The target was a bacterial DUF3791 domain-containing protein. Its binding site was mostly helical, with a short loop, and mixed acidic side chains with hydrophobic ones.

Target sequence: MDEKSQIIYMQTRLTRLAAERWKMSLPQVATLFEEKGVYHYIAKMWDLFHVEGDLAVLDDVKQYLDAKGATCG

Starting antibody Fv: VH: QVQLVQSGAEVKKPGASVKVSCKASGYTFTDRLIHWVRQAPGQGLEWMGRIAPYDGDTKYAPRLQDRVTMTRDTSTSTVYMELSSLRSEDTAVYYCARGRLVSMDYWGQGTTVTVSS VL: DVVMTQSPLSLPVTLGQPASISCKSSQSISESDEHSTFNWFQQRPGQSPRRLIYEISNRASGVPDRFSGSGSGTDFTLKISRVEAEDVGVYYCMQRRRQLFTFGQGTRLEIK

The predicted pose of the binder on its target:
């Protein structure tokens, strides 16, 4: 699987994981992630994120969202 | 709570090697990077490298990459940093630190390594 | 290698007055694909370092709002609006470039 596909797969996994953990619907999470630039952030941080566990990456995304003034979970 | 507990102080002669351990607890060990940072007496912080406990991937500071080796044991939630061909300038406190984003949120207590002839 | 240069190296400050610490990177590492991952750490006397500011301007948990970070390109600043006695210690900038991390040499803040 090439890197672009791996990034997309992580973006998808994190969307599902956030919906589950933050008690939000998938569309709500997808809208939030698009509006706050989370998908782009995951791609930019790939050098670090691909060597972390998904829950750690989600926690890092939550920290990014908190810094952007979003409330989740 | 998250803790990083390091092995005890070491005294070594020039040319020897030292291996410092860092045991992690309070979180899923394989989820986060572990960095090693050292501080010579009266000096600043020097990043040595980091290891990803998930798959053992490492990156080392270019200045040290020929002398430093980092490993991990997932069964004991422990990382190790080994520095070879020790010199007096390697005398320092060695810290492990848990990665969080592009930063380090929890630090070990430090391990003093003294290199003297 | 990227070199992080802090100024001043020693900063005596009167209690209640502002303080400002500068950190300059020897190379611009702003590629179009990365925000600067610039961080500040505080090390109080006899303690391990602690995270103060991450991603240029975000305060870590438990850090008072009198601390703020700013900057772009090669020039970054940590400000303390009103220095308190507990702020004594050494402050380090740190920058990630790809998967390499580089600390500045440190700024010692003292109360005069």
């Amino acid at each position: 699987m090439d890197e672009k596909s791996q990034i997309i797969y992580m973006q998808t996994r994190l969307t599902r994981l956030a919906a589950e953990r933050w008690k939000m619907s998938l569309p709500q999470v997808a809208t939030l992630f698009e509006e706050k630039g989370v998908y782009h952030y995951i791609a930019k941080m790939w050098d670090l994120f691909h060597v972390e566990g998904d829950l750690a990456v989600l926690d890092d995304v939550k920290q990014y969202l908190d810094a952007k003034g979003a409330t989740c979970g | 709570q998250v803790q990083l507990v390091q092995s005890g102080a070491e005294v070594k002669k020039p040319g020897a090697s030292v291996k410092v351990s860092c045991k992690a607890s309070g979180y899923t060990f394989t989820d986060r990077l572990i960095h090693w940072v050292r501080q010579a007496p009266g000096q600043g912080l020097e990043w040595m490298g980091r290891i990803a406990p998930y798959d053992g991937d490492t990156k080392y500071a270019p200045r040290l990459q020929d002398r430093v080796t980092m490993t991990r044991d997932t069964s004991t939630s422990t990382v190790y940093m080994e520095l070879s061909s020790l010199r007096s300038e390697d005398t320092a406190v060695y810290y492990c630190a848990r990665g969080r984003l592009v930063s380090m949120d929890y630090w070990g207590q430090g391990t003093t390594v003294t290199v003297s002839s | 290698d990227v070199v992080m240069t802090q100024s001043p190296l020693s900063l005596p400050v009167t209690l209640g007055q502002p303080a400002s610490i500068s950190c300059k990177s020897s190379q611009s590492i702003s590629e179009s694909d990365e925000h600067s991952t610039f961080n500040w750490f505080q090390q109080r006397p006899g303690q391990s370092p602690r995270r103060l500011i991450y991603e240029i301007s975000n305060r870590a948990s438990g850090v008072p709002d009198r601390f703020s970070g700013s900057g772009s390109g090669t020039d970054f600043t940590l400000k303390i609006s009103r220095v308190e006695a507990e702020d004594v210690g050494v402050y380090y900038c740190m920058q990630r470039r790809r998967q390499l991390f580089t600390f500045g040499q440190g700024t010692r803040l003292e109360i005069k």

The site ran from target H40 to A67. It included hydrophobic M45, L48 and V51, loop residues E52 and G53, and a helical stretch bearing D59, D60 and Q63.

HC and LC mark the antibody's heavy and light chains, each numbered sequentially, and residues without a chain label belong to the target. All structures and outcomes here were computed, not measured. Each design was built on the best one so far, called the baseline, and compared with it.

## Design 1: HC R100Y and LC H35Q

The pair HC R100Y and LC H35Q was predicted to diminish binding. In CDR-H3, HC R100 had formed a salt bridge with target D59 and a hydrogen bond to Q63, while LC H35 in CDR-L1 had rested against K44. Tyrosine cannot supply that salt bridge, but the new complex could not be modelled reliably, so the cause stayed uncertain. The starting antibody remained the baseline.

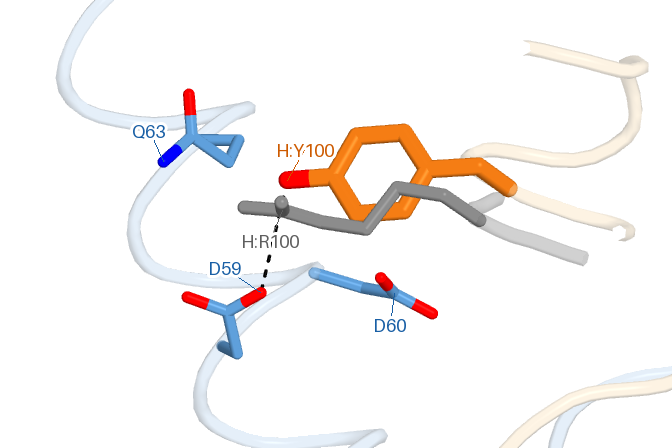
HC R100Y near target D59, D60 and Q63, with the old side chain in gray, the new one in orange and target residues in blue. Throughout, dashed lines are the polar contacts of just the one model drawn; only those that persist from model to model count as bonds in the text.

## Design 2: HC Y54K and LC H35G

With HC Y54K and LC H35G, the antibody was predicted to bind far better. HC Y54 in CDR-H2 had only grazed target V51. The lysine lay against V51 and E52 and hydrogen-bonded to the backbone of H50 and E52, a role suited to a flexible chain tipped with a donor.

LC G35 gave up the histidine's packing, keeping only faint contact with K44 and M45. Elsewhere, HC R32 gained a salt bridge with E52. Neither edit could be credited alone, and both entered the baseline.

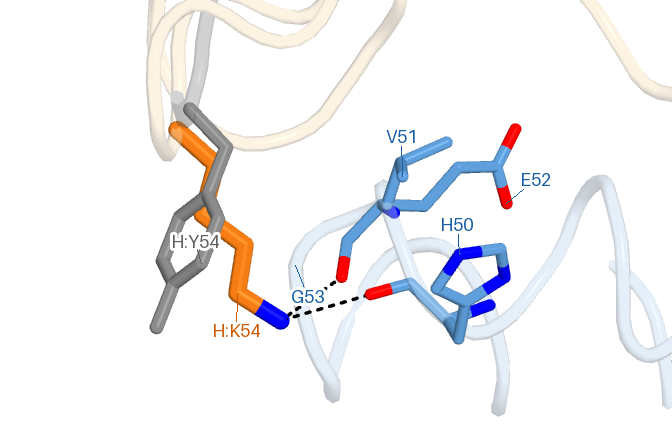
HC Y54K beside target H50, V51, E52 and G53.

## Design 3: HC R50L and LC Y54S

Combining HC R50L with LC Y54S was expected to reduce affinity. The framework residue LC Y54 had both packed against and hydrogen-bonded to target Q63, whereas the short serine made no lasting contact. HC R50 in CDR-H2 had merely brushed V51, and leucine lost even that. Removing the tyrosine ring was plausibly the greater cost. Neither edit was kept.

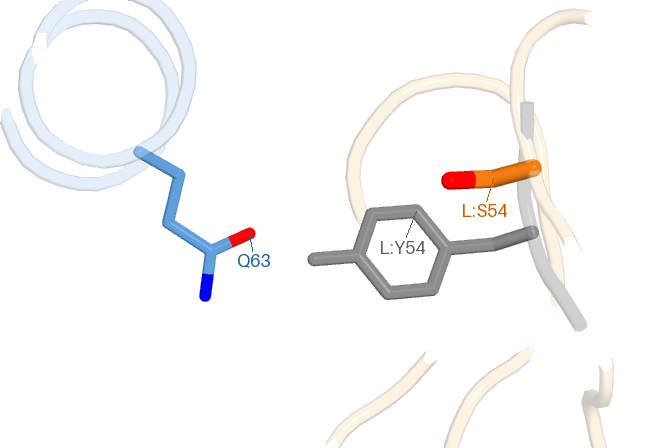
LC Y54S and target Q63.

## Design 4: HC L101T/V102G

The modelled interaction got stronger with HC L101T/V102G in CDR-H3. The leucine had packed against target F49 and D60, and threonine retained only D60. HC position 102 skimmed M45 and L48 both before and after.

Meanwhile, LC T37 settled against M45 and LC E55 gained a hydrogen bond to Y41, although HC R32 lost its bridge to E52. Trimming the loop may have helped the light chain seat itself. Both edits were carried forward.

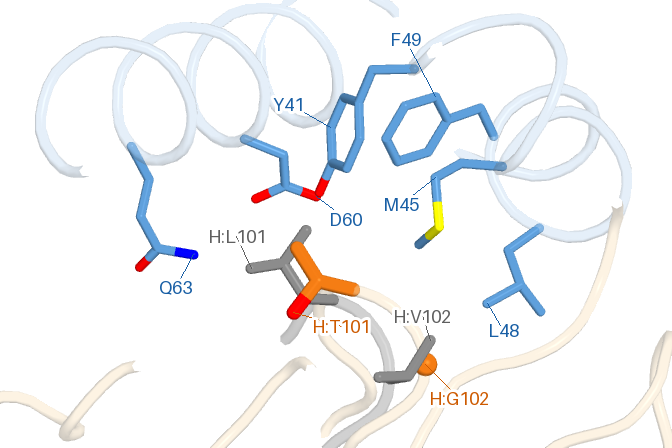
HC L101T/V102G among target Y41, M45, L48, F49, D60 and Q63.

## Design 5: HC D31A/G102N

The HC D31A/G102N design was predicted to bind worse. In CDR-H1, HC A31 preserved the backbone hydrogen bond to target G53 but lost the aspartate's packing against G53 and A56. HC N102 reached M45, while LC T37 lost its contact there. Either loss could have mattered, and the baseline stood.

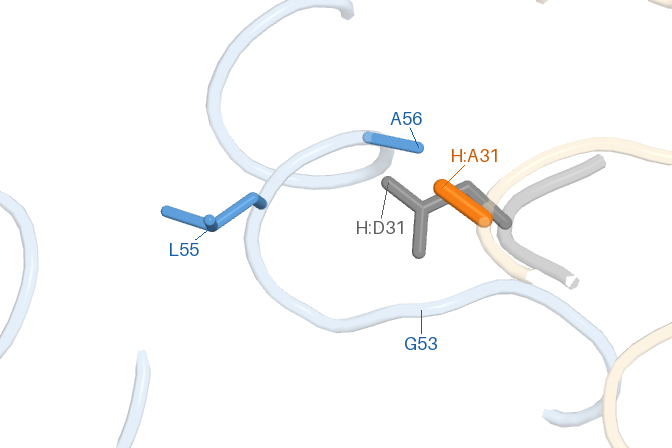
HC D31A beside target G53, L55 and A56.

## Design 6: HC D31S/T101P

HC D31S/T101P was expected to reduce affinity sharply. Like alanine, HC S31 held only the backbone bond to target G53. HC P101 still lay against D60 and added F49, but HC K54 lost its bond to the H50 backbone. Proline restricts the backbone and lacks an amide hydrogen, so it may have strained CDR-H3 despite the added packing. Both edits were dropped.

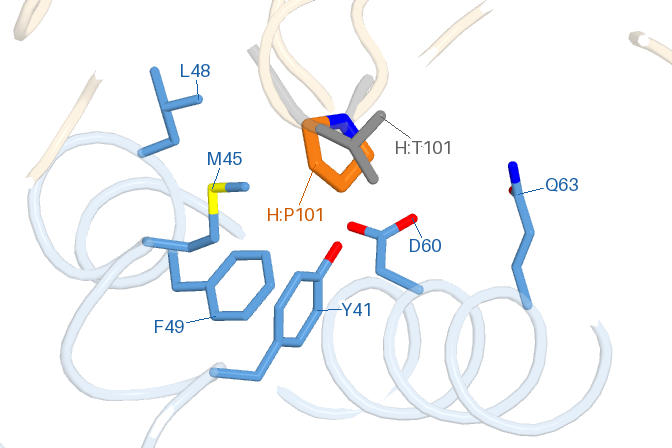
HC T101P among target Y41, M45, L48, F49, D60 and Q63.

## Design 7: HC D31S/T101N

With HC D31S/T101N, the modelled interaction got much weaker. The serine again lacked the packing against target G53 and A56. HC N101 formed hydrogen bonds with D60, yet HC L33 left V51 and LC E55 exchanged its hold on Y41 for a salt bridge with K44. Local gains apparently did not make up for losses across the interface, and the baseline was retained.

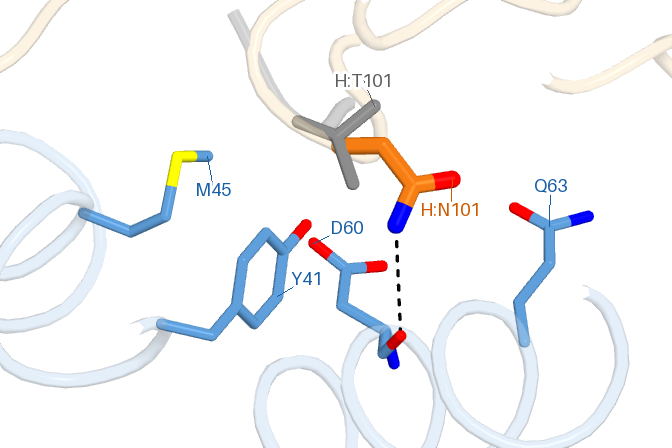
HC T101N near target Y41, M45, D60 and Q63.

## Design 8: HC D31M/T101L

Introducing HC D31M/T101L was predicted to diminish binding. HC M31 lay against target L55 and A56 but lost the backbone bond to G53. HC R32 and HC K54 also lost their bonds to the backbone of A56 and H50, respectively.

The restored HC L101 touched Q63 as well as D60. Extra hydrophobic contact seemed a poor trade for those hydrogen bonds, and the pair was set aside.

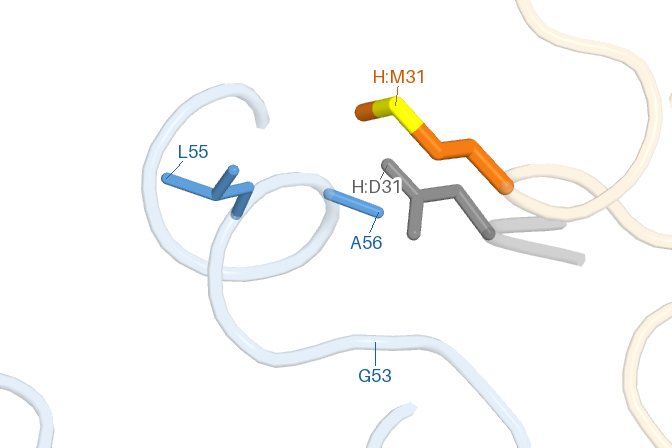
HC D31M beside target G53, L55 and A56.

## Design 9: LC G35Y/F101P

The antibody carrying LC G35Y/F101P was predicted to bind worse. In the baseline, LC G35 made a backbone-to-backbone hydrogen bond with target K44. Tyrosine replaced it with packing against K44 and M45, while LC T37 lost M45 and LC E55 lost its bond to Y41.

The ring may have crowded its neighbours, although proline in CDR-L3 also removed the light touch of LC F101 on L48. Neither edit advanced.

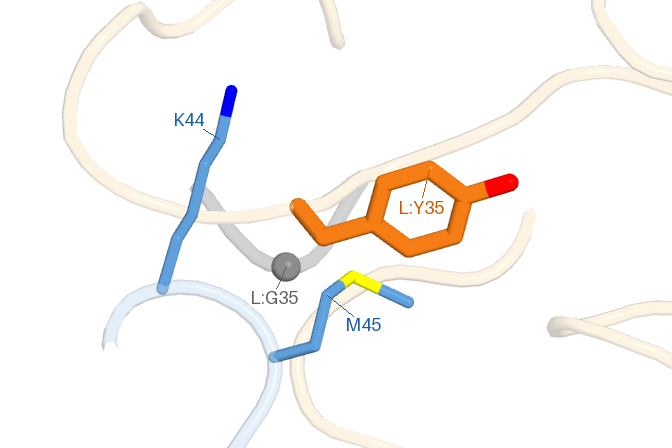
LC G35Y near target K44 and M45, with the old binder laid onto the new pose.

## Design 10: LC Y54F/R98H

LC Y54F/R98H left the expected affinity about the same. Lacking a hydroxyl, LC F54 lost the hydrogen bond to target Q63 but stayed packed against it. In CDR-L3, LC R98 had formed salt bridges with E3 and D47, whereas histidine scarcely reached D47. New hydrogen bonds from HC T101 to D60 and Q63 may have compensated, or the lost bonds may have contributed little. The baseline did not change.

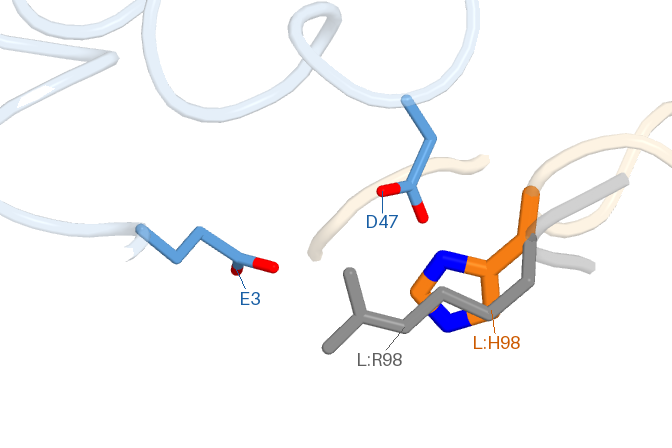
LC R98H with target E3 and D47.

## Design 11: HC A52F and LC T37I

The modelled interaction got weaker with HC A52F and LC T37I. In CDR-H2, phenylalanine extended the alanine's contact with target V51 to E52, but nearby HC K54 lost its bonds to the H50 and E52 backbone. LC I37 in CDR-L1 packed against M45 just as threonine had. This suggested that the bulky ring disturbed the lysine, and both edits were discarded.

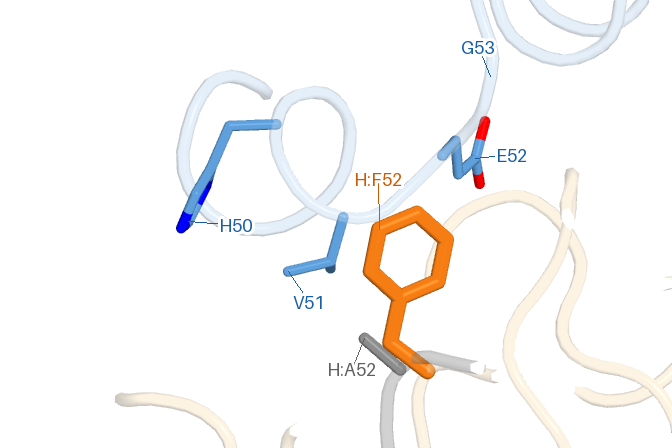
HC A52F beside target H50, V51, E52 and G53.

## Design 12: HC D31A/K54F

HC D31A/K54F was predicted to diminish binding greatly. The alanine again kept only the backbone bond to target G53. Phenylalanine, with no side-chain donor, could not reproduce the lysine's bonds to H50 and E52 and found no stable contact. HC R100 also lost its polar links to D60 and Q63.

Together with the loosely engaged starting tyrosine, this suggested that aromatic rings fitted poorly at HC position 54. The baseline stayed in place.

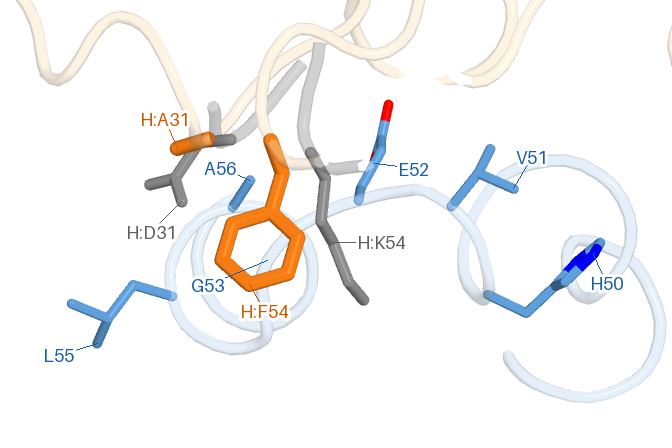
HC D31A/K54F with target H50, V51, E52, G53, L55 and A56.

## Design 13: HC D31S/L33V

Making HC D31S/L33V in CDR-H1 was expected to reduce affinity. The serine shed the packing against target G53 and A56. HC V33 stayed against E52 and gained a backbone hydrogen bond to it, but no longer reached V51. Shortening both side chains probably loosened the fit around the target's loop. These edits were not kept.

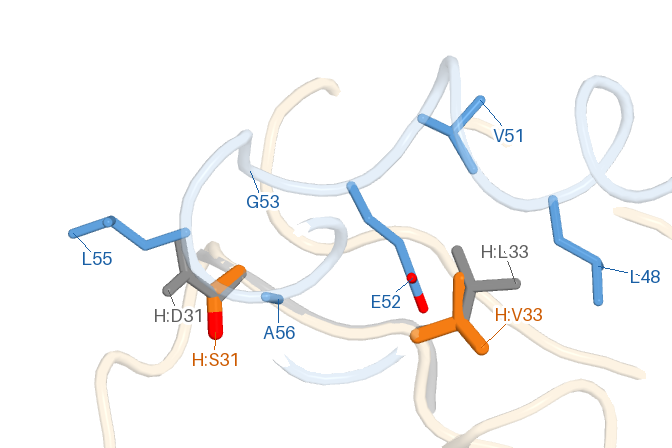
HC D31S/L33V with target L48, V51, E52, G53, L55 and A56.

## Design 14: HC G99T and LC Q99S

The pair HC G99T and LC Q99S was predicted to boost binding. HC G99 in CDR-H3 had made no stable contact, and threonine lightly touched target L48 and E52. In CDR-L3, LC S99 kept the glutamine's packing against D47 and added a backbone hydrogen bond to it, perhaps because the shorter side chain allowed a closer approach.

HC L33 gained L48 and HC D57 gained V51, while some polar contacts disappeared, including that of HC K54 with H50. Both edits joined the baseline, their separate contributions unresolved.

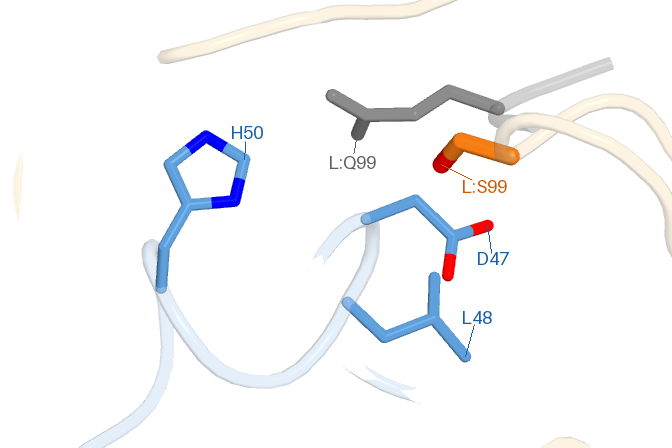
LC Q99S near target D47, L48 and H50.

## Design 15: HC K54L/R100S

With HC K54L/R100S, the antibody was predicted to bind about as well as before. Leucine lost the lysine's bond to the target E52 backbone and only brushed V51, E52 and G53. Serine gave up the arginine's salt bridge with D59 and hydrogen-bonded to Q63 instead of packing against it. The contacts did not explain why these losses were tolerated. The baseline kept its lysine and arginine.

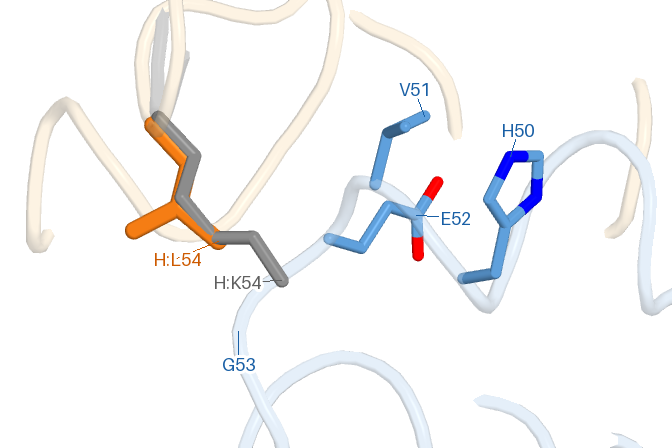
HC K54L beside target H50, V51, E52 and G53.

## Design 16: LC E31H/G35Q

The modelled interaction was essentially unchanged in strength by LC E31H/G35Q in CDR-L1. The histidine lost the backbone hydrogen bond that LC E31 had made to target H40. Where glycine had by now only grazed K44 and D47, LC Q35 packed against both and hydrogen-bonded to E3 and the D47 backbone. Gain and loss may have cancelled, and neither edit was adopted.

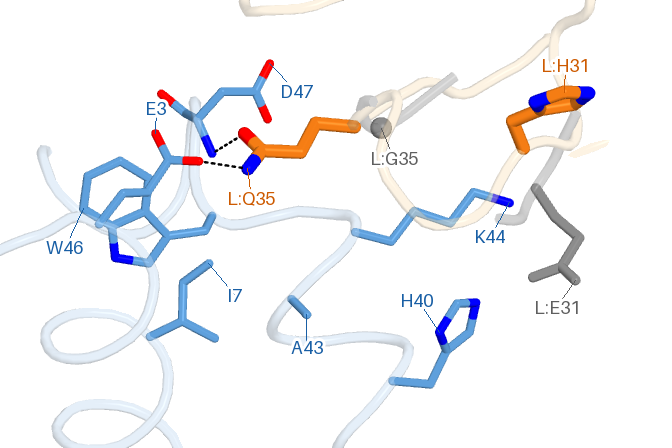
LC E31H/G35Q among target E3, I7, H40, A43, K44, W46 and D47.

## Design 17: LC S32Y/E55V

LC S32Y/E55V was expected to reduce affinity. LC E55 in CDR-L2 had packed against and hydrogen-bonded to target Y41, and the shorter, nonpolar valine did neither. In CDR-L1, LC S32Y merely traded a faint contact with H40 for one with K44. Losing Y41 was the likelier cause, and the baseline was left as it was.

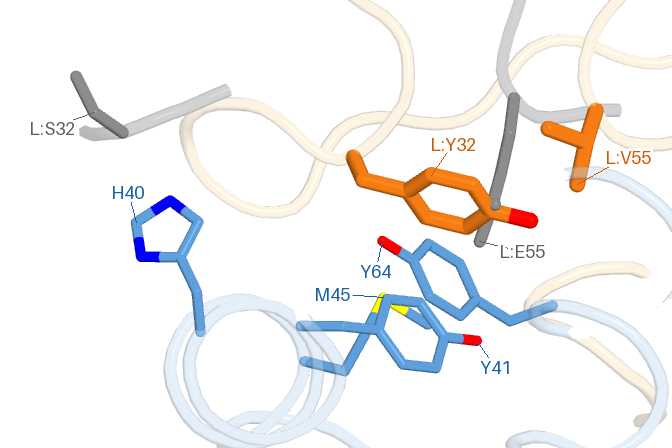
LC S32Y/E55V near target H40, Y41, M45 and Y64.

## The overall best design

Design 14 was the best overall and was predicted to bind far better than the start. It carried HC Y54K/G99T/L101T/V102G and LC H35G/Q99S.

Final sequence: VH: QVQLVQSGAEVKKPGASVKVSCKASGYTFTDRLIHWVRQAPGQGLEWMGRIAPKDGDTKYAPRLQDRVTMTRDTSTSTVYMELSSLRSEDTAVYYCARTRTGSMDYWGQGTTVTVSS VL: DVVMTQSPLSLPVTLGQPASISCKSSQSISESDEGSTFNWFQQRPGQSPRRLIYEISNRASGVPDRFSGSGSGTDFTLKISRVEAEDVGVYYCMQRRRSLFTFGQGTRLEIK

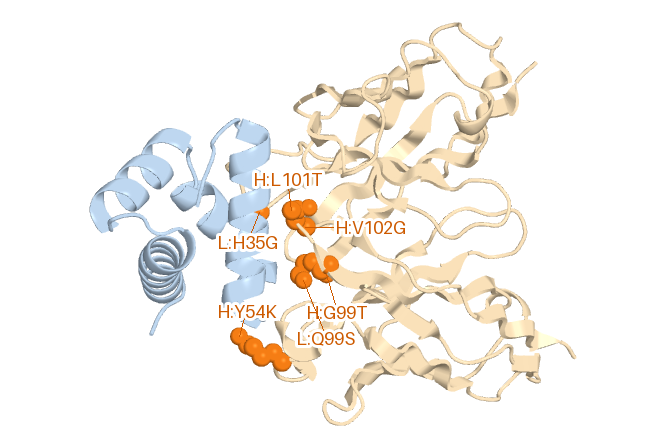
The whole final complex, with the target in pale blue, the binder in pale orange and side chains that differ from the start as orange spheres.

## What the target wanted from a binder

Because edits came in pairs, preferences at single positions remained inferences. Around target V51 to A56, the predictions favored close packing by aspartate at HC 31, leucine at HC 33 and a small alanine at HC 52. At HC 54 they favored a flexible, non-aromatic side chain: lysine reached the target backbone, although leucine was tolerated in one pairing.

Along target D59, D60 and Q63, HC R32 and HC R100 supplied complementary charge, though HC R100 appeared replaceable by serine. The favored CDR-H3 had compact residues around that position, with threonine at HC 99 and HC 101 and glycine at HC 102.

In the light chain, the predictions favored a hydrogen-bonding glutamate at LC 55 for target Y41, a small serine at LC 99 for D47, and glycine at LC 35, with glutamine tolerated. An aromatic ring at LC 54 seemed worth keeping, and LC R96 and LC F101 covered L48.

The predictions disfavored designs that replaced HC D31, placed aromatic rings at HC 52, HC 54, HC 100 or LC 35, put proline or asparagine at HC 101, or made LC 55 nonpolar. Added contacts often failed to improve predicted binding when existing ones were lost elsewhere.